# A helical minibinder against 5-formyltetrahydrofolate cyclo-ligase

The target is 5-formyltetrahydrofolate cyclo-ligase, an enzyme of folate metabolism, here from a Bacillota bacterium.

Target sequence: MLDKKQMRQVMLTRRQALTEAERMHAGQRALAQVQQLLTGQERVMLYMPFRGELDTIVLAQWLLEQGGEVVLPLTDKQTRMLTPALVKNLVTLQPAAYGILEPSPGNYEPIAPDSLRAVIVPGAAFDRFGYRIGYGGGYYDRFLPRLAADCLTIGYCYDWQLVERLVPDPWDQRLSHVVTDHRCWVVLRHN

The site spans helices, strands and loops, mixing hydrophobic surface with charged side chains. A 63-residue binder meets it with two helices.

Starting binder: MLSKKEKEELREDFKEFRKDYEENQKKIDKMAEDGEMSEEELRNLNMAFFGREFFAIFIKRRR

Predicted structure:
Amino acid sequence: MLDKKQMRQVMLTRRQALTEAERMHAGQRALAQVQQLLTGQERVMLYMPFRGELDTIVLAQWLLEQGGEVVLPLTDKQTRMLTPALVKNLVTLQPAAYGILEPSPGNYEPIAPDSLRAVIVPGAAFDRFGYRIGYGGGYYDRFLPRLAADCLTIGYCYDWQLVERLVPDPWDQRLSHVVTDHRCWVVLRHN
Amino acid sequence: MLSKKEKEELREDFKEFRKDYEENQKKIDKMAEDGEMSEEELRNLNMAFFGREFFAIFIKRRR
């Protein structure tokens, strides 16, 4: 039986074995699944893929094509908080200074978390009950409670990261959906 | 919603972005293999790379 550390390592190893083409293809398939939930005209926070995480780049592109809004999660290491940064608003803050801006908490106009329609949530493993194993920083666990009650919280992973059952910690937040490159899973009733 | 021409321009911008993204992932993977940076530090570097390149798309589109 794998503990959380062992599960993270197994999933990382498998993820690192994917080619660039496999990652892009999986990202395109996952986009097709998320399109069952979204029209592309929404304000969506999505993570910045790191070391083989399921590709959100095609999702970002689709949102922009359809007139939606892309929000990036900027991290604050001191507080372990996420700051939702609307990329579009950056260009309206400091026109004369925009050429020297870098993507950091000081360079983006933050938005209210409860203005988000959906949040795409990363993790090492997910189950059909909406629990996940994160990467250990607690950033999303601190962030998710700030969302509007009707905001979609979508676990986003390769289908092989969707496991039969996780053992949740007492304070874990349940997601509303899990989307993989093969399916879209609606998490029913949290009670 | 973007026009057909605007969608085509955005697609070309994203092709360039994806090339840069993949190159940056290789740098991050090498740094991880070298063992000198923590996962949290590497994630913050990824954020800086990604955000800078994504921001460049928006500067181009303001013209």

Binder helix 1 runs past target Glu65, Ile57 and Arg51, while helix 2 returns over target Phe50, Met48 and Val87. Every structure and outcome here is computed, and none comes from an assay. Each candidate is made from the best design so far and compared with it, and mutations always refer to the binder.

## Helix 2 and the loop around target Phe50

Suppose Ile28Tyr + Asn46Phe + Ala48Ile + Phe54Val were introduced: what would happen to binding? It is predicted to weaken greatly. Binder Asn46 hydrogen-bonds to the backbone of target Met48 and Pro49, which a phenylalanine side chain cannot do. Binder Phe54 lies against target Ala60, Val70 and Val87, whereas the smaller valine meets Tyr108 as the whole binder shifts. Either loss could matter, but four simultaneous mutations prevent us from assigning blame.

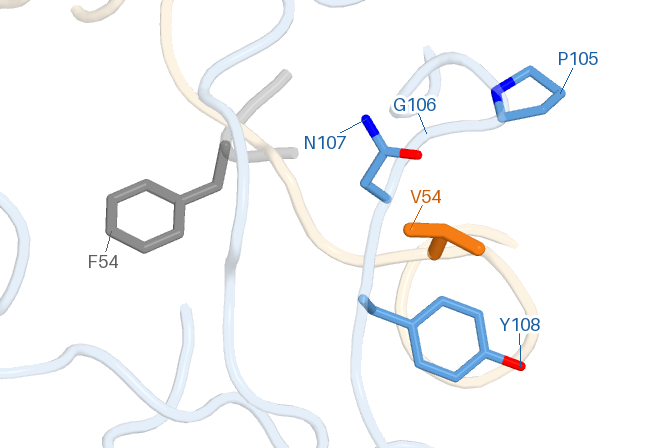
Phe54Val near target Pro105, Gly106, Asn107 and Tyr108, with the old binder laid onto the new pose, the old side chain gray, the new one orange and target residues blue. Throughout, dashed lines are the polar contacts of just the one model drawn; only those that persist from model to model count as bonds in the text.

What does Asp29Ala + Asn46Gln do to binding? It sharply impairs predicted binding. Alanine gives up the salt bridge from binder Asp29 to target Arg51, although binder Glu39 picks up that arginine. Gln46 keeps both backbone hydrogen bonds, so those alone do not secure the outcome. The lost Asp29 contact may be costly, or the longer amide may fit less well.

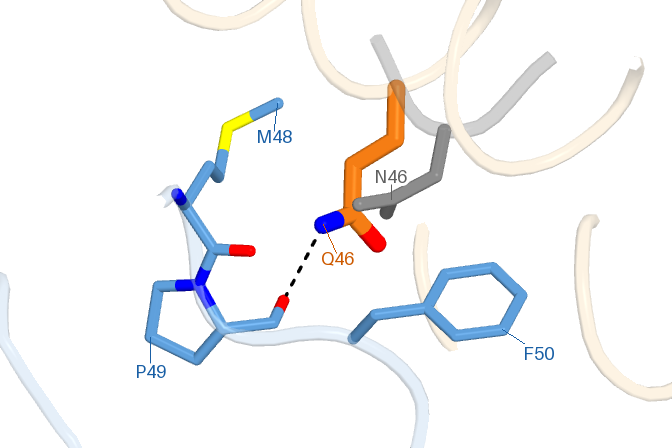
Asn46Gln beside target Met48, Pro49 and Phe50.

Would Asn44Tyr + Phe55Tyr strengthen the binder's grip? Yes, the computed grip improves. Binder position 44 trades a hydrogen bond to target Thr75 and contact with Lys77 for packing against Glu102. Tyr55 keeps target Leu90 and exchanges Tyr98 for Val91, while binder Phe54 gains target Leu72. Better seating on this hydrophobic patch is a plausible reason. Both tyrosines are carried forward.

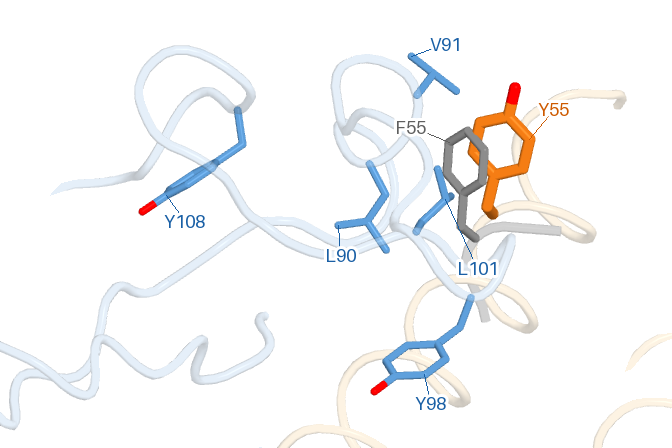
Phe55Tyr among target Leu90, Val91, Tyr98, Leu101 and Tyr108.

## The hydrophobic patch around target Val87

What would happen with Ile28Leu + Met47Phe + Tyr55Phe + Arg62Gln? Binding would probably weaken. Binder Leu28 keeps its predecessor's partners, Phe47 adds target Tyr108, and Gln62 hydrogen-bonds to the backbone of target Asn89. Binder Phe55 moves off target Leu90 toward Pro103 and Tyr108, and binder Phe54 loses target Leu72. The new contacts may come at the expense of the existing fit.

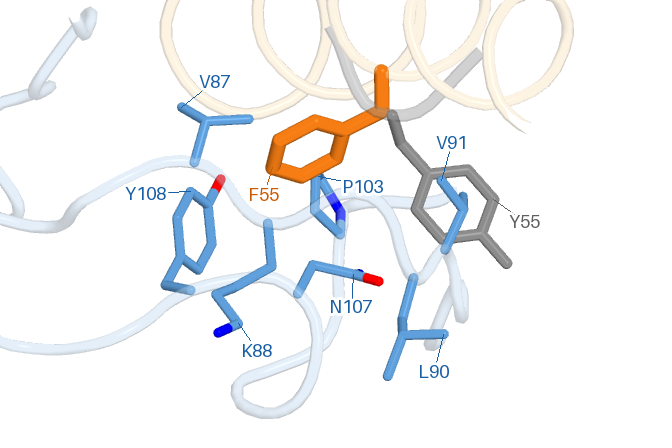
Tyr55Phe among target Val87, Lys88, Leu90, Val91, Pro103, Asn107 and Tyr108.

How does Arg18Tyr + Met47Glu + Tyr55Phe + Phe58Leu affect binding? It severely impairs modelled binding. Binder Tyr18 reduces a salt bridge with target Asp55 to a hydrogen bond. Glu47 loses target Leu74 and sets a charge against Met48, a poor match for a greasy side chain. Binder Phe55 and Leu58 find some new hydrophobic partners, but these evidently do not compensate.

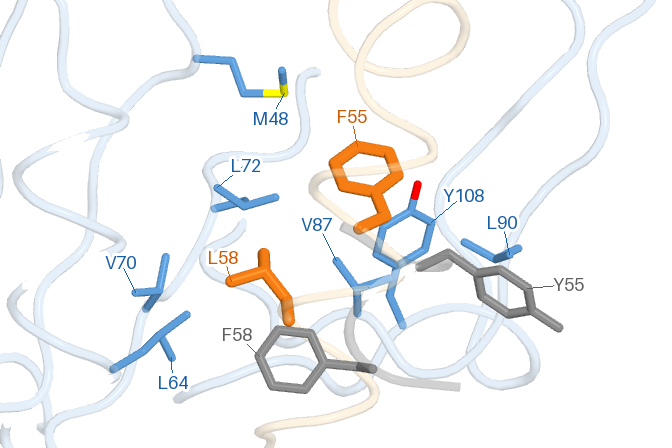
Tyr55Phe and Phe58Leu with target Met48, Leu64, Val70, Leu72, Val87, Leu90 and Tyr108.

## Polar contacts and the ends of the binder

Would Arg43His + Arg62Glu tighten the grip? No, the predicted grip is far weaker. Binder Arg43 pairs with target Glu53 and lies against Phe50 and Tyr135, while the shorter histidine keeps only Phe50. Glu62 has no lasting partner, though the arginine it replaces only grazed the target. That suggests position 43 as the larger loss, without proving it.

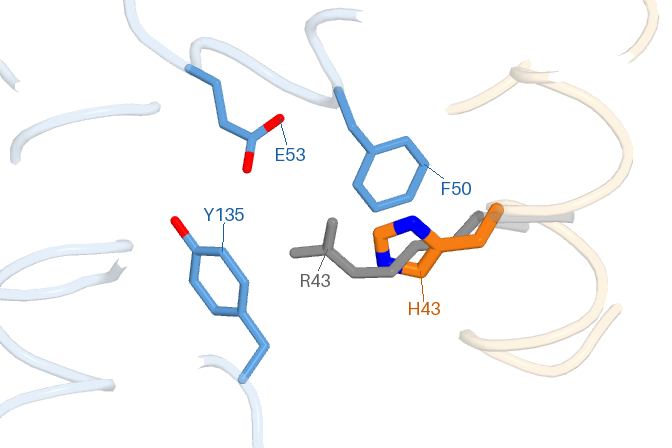
Arg43His near target Phe50, Glu53 and Tyr135.

Suppose we introduce Leu2Tyr + Gln25Asp: what follows? Binding would likely weaken. Binder Leu2 rests on target Leu64 and Glu65, with a backbone hydrogen bond to the latter, whereas tyrosine hardly reaches them. Asp25 keeps the hydrogen bond to the backbone of target Arg51 but forms no salt bridge. Placing an acid near an arginine does not guarantee a pair.

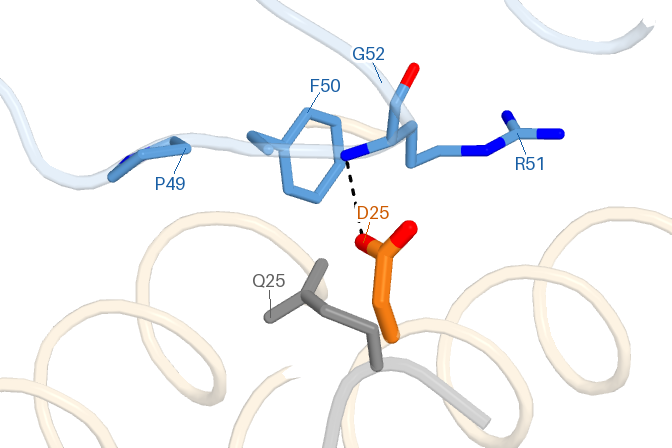
Gln25Asp beside target Pro49, Phe50, Arg51 and Gly52.

What does Asp29Ala + Phe58Leu do? It impairs predicted binding. Ala29 again leaves target Arg51, and binder Ile28 loses target Phe50. Leu58 exchanges target Val87 and Lys88 for Val70 and Leu72, perhaps covering the patch less well than a ring. Each mutation has now appeared in two weaker candidates, but never alone.

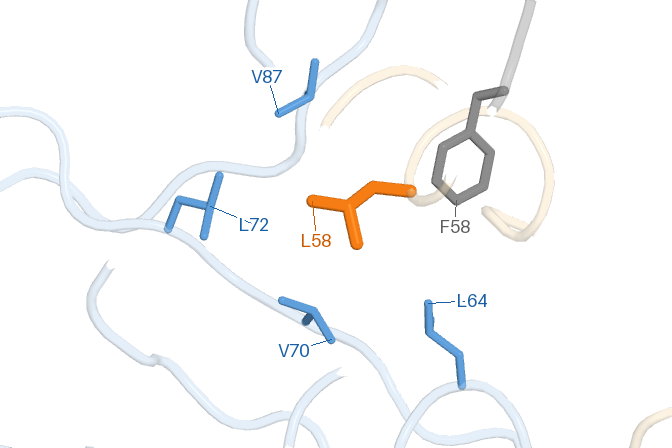
Phe58Leu with target Leu64, Val70, Leu72 and Val87, the old binder laid onto the new pose.

Would Leu2Met + Asp29Asn + Gly51Lys + Arg62Phe strengthen the grip? Yes, in the model it does. Binder Asn29 replaces the salt bridge with hydrogen bonds to target Gln16 and Arg51, so this position can do without a charge. Lys51 reaches target Leu74, presumably using its hydrocarbon stem, and Phe62 settles on target Leu64. Met2 largely lets go, as Tyr2 did, so that contact seems dispensable here. All four mutations are carried forward and share the credit.

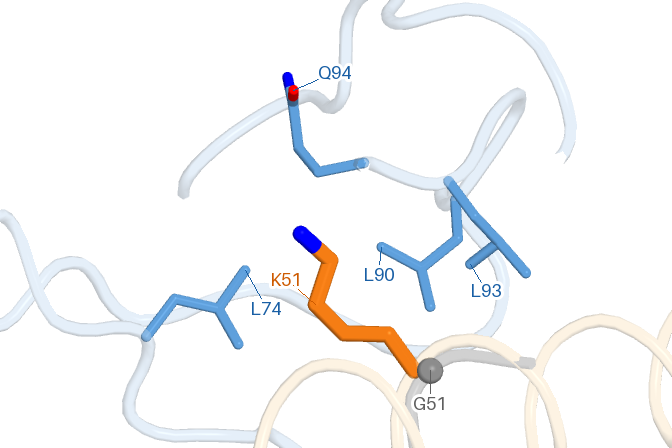
Gly51Lys near target Leu74, Leu90, Leu93 and Gln94.

## The surface near target Leu101, and helix 1

What would happen with Lys51Leu + Arg52Phe? Probably little change in binding. Binder position 51 moves from target Leu74 to Pro103, and Phe52 gains target Leu93 and Leu101. Meanwhile binder Phe54 loses target Leu72 and Tyr55 loses target Val91. Gains and losses may cancel, and the best design so far stays.

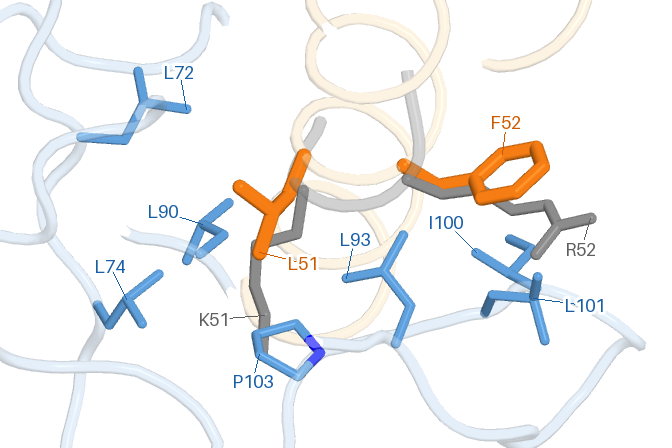
Lys51Leu and Arg52Phe with target Leu72, Leu74, Leu90, Leu93, Ile100, Leu101 and Pro103.

How does Phe17Arg + Leu45Met affect binding? It greatly impairs computed binding. Binder Phe17 lies on target Ile57, but the charged arginine finds no stable partner. Met45 gains target Tyr98 and Ile100, yet the binder shifts, and its positions 47 and 51 both leave target Leu74. The ring may help hold the two chains in register.

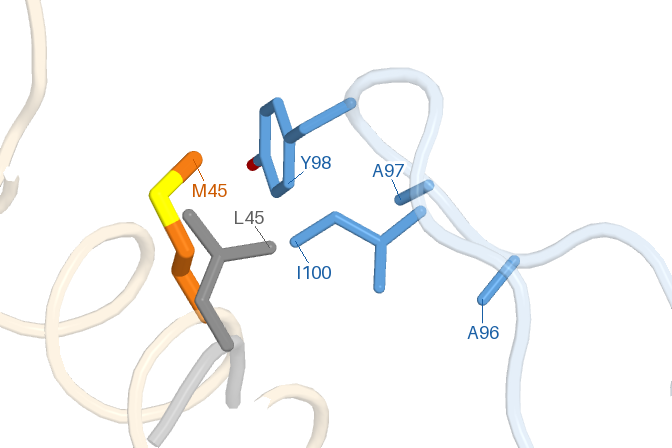
Leu45Met near target Ala96, Ala97, Tyr98 and Ile100.

Would Phe17His + Glu22His improve the grip? No, it is expected to be much weaker. Binder His17, smaller and more polar than phenylalanine, only brushes target Ile57. His22 replaces a repulsion from target Glu20 with a hydrogen bond, but forfeits the salt bridge to Arg23. Both replacements of Phe17 accompany large drops, suggesting that target Ile57 needs hydrophobic cover.

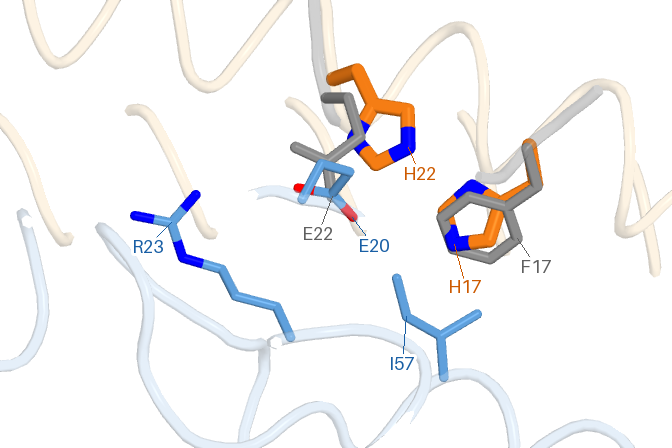
Glu22His and Phe17His with target Glu20, Arg23 and Ile57.

## Along the face of helix 2

Suppose Leu42Phe + Arg43Glu + Tyr55Val + Phe62Trp were introduced: what then? Predicted binding would fall steeply. The model cannot place this binder reliably, so we have no new contacts to read. The mutations alter two binder residues resting on target Phe50, the ring on target Leu90, Val91 and Leu93, and the ring on target Leu64. Which disturbance matters most is unknown.

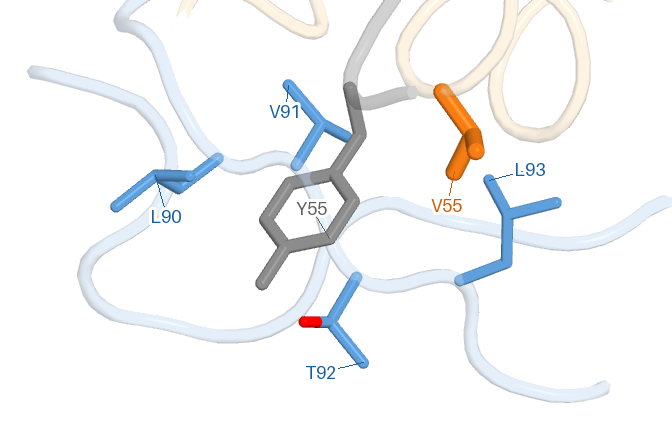
Tyr55Val with target Leu90, Val91, Thr92 and Leu93.

What does Lys51Ala + Tyr55Phe do? It leaves predicted binding about unchanged. Binder Ala51 meets target Pro103 instead of Leu74, while Phe55 retains target Leu90 and Val91. Neither the lysine nor the tyrosine hydroxyl seems essential, which cautions against blaming Tyr55Phe for the earlier drops. The candidate is not adopted.

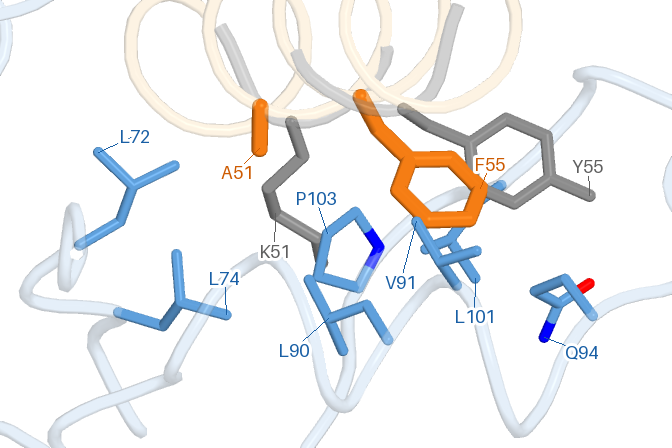
Tyr55Phe and Lys51Ala with target Leu72, Leu74, Leu90, Val91, Gln94, Leu101 and Pro103.

Would Gln25Leu + Phe54Met strengthen the grip? No, modelled binding stays roughly where it was. Binder Leu25 swaps a hydrogen bond for packing against target Arg23 and Arg51. Met54 keeps target Ala60, Val70, Leu72 and Val87. Given the earlier valine, this pocket appears to need hydrophobic reach more than a ring. The best design so far is retained.

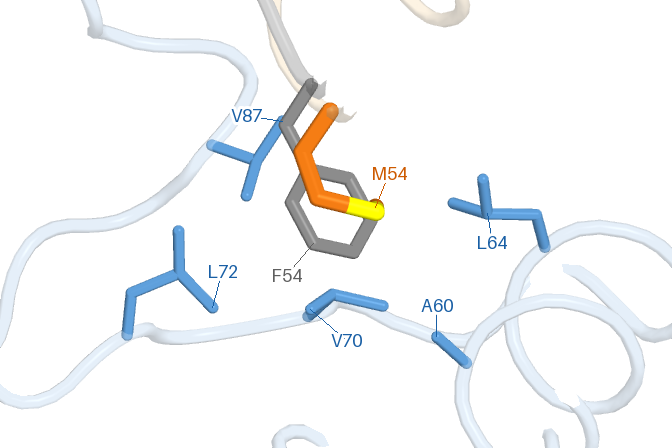
Phe54Met among target Ala60, Leu64, Val70, Leu72 and Val87.

What would happen with Glu40Asp + Asn46Asp? Binding would probably weaken a great deal. The shorter binder Asp40 almost loses target Lys77. Asp46 is about the size of asparagine but lacks its hydrogen-bond donor, and the bonds to the backbone of target Met48 and Pro49 vanish. A carboxylate facing backbone carbonyls is a likely liability, though the second mutation leaves room for doubt.

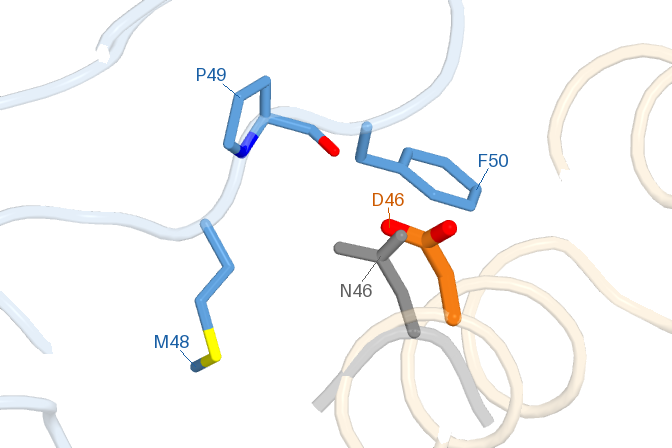
Asn46Asp beside target Met48, Pro49 and Phe50.

## What this target wants from a binder

The best design overall carries Leu2Met + Asp29Asn + Asn44Tyr + Gly51Lys + Phe55Tyr + Arg62Phe. It is predicted to bind better than the starting binder, with a confidently modelled interface.

Final binder: MMSKKEKEELREDFKEFRKDYEENQKKINKMAEDGEMSEEELRYLNMAFFKREFYAIFIKRFR

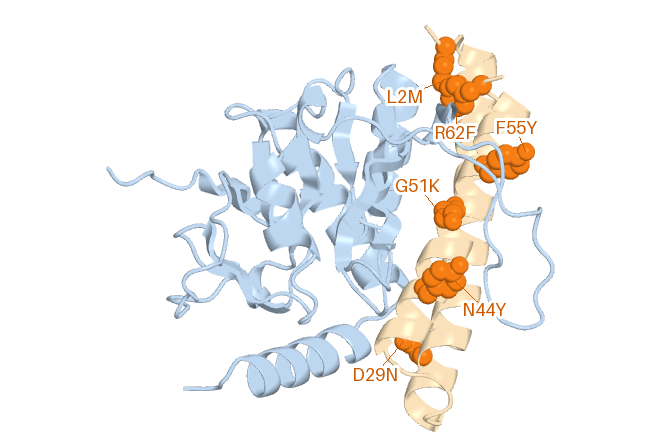
The whole final complex, with the target pale blue, the binder pale orange and side chains that differ from the start as orange spheres.

The predictions favor a continuous hydrophobic face. Binder Phe14, Phe17, Tyr21 and Phe50 surround target Ile57, and binder Met47 covers target Met48 and Leu74. Binder position 54 suits phenylalanine or methionine, position 55 either tyrosine or phenylalanine, and positions 58 and 62 phenylalanine against target Leu64. Positions 25 and 51 appear more forgiving.

Around that face, they favor well-matched polar groups. Binder Asn46 bonds to the target backbone, and every candidate replacing it fares far worse. Binder position 29 suits a side chain that can bond to target Arg51, and Arg43 is best kept beside target Phe50. Binder Arg11, Arg18 and Glu22 pair with target Glu65, Asp55 and Arg23, respectively.

Since the mutations always came in groups, the cautions are inferences. The predictions argue against polar or charged residues at binder positions 17 and 47, small side chains at 54 and 55, leucine at 58, alanine at 29, and new peripheral contacts that displace the central packing.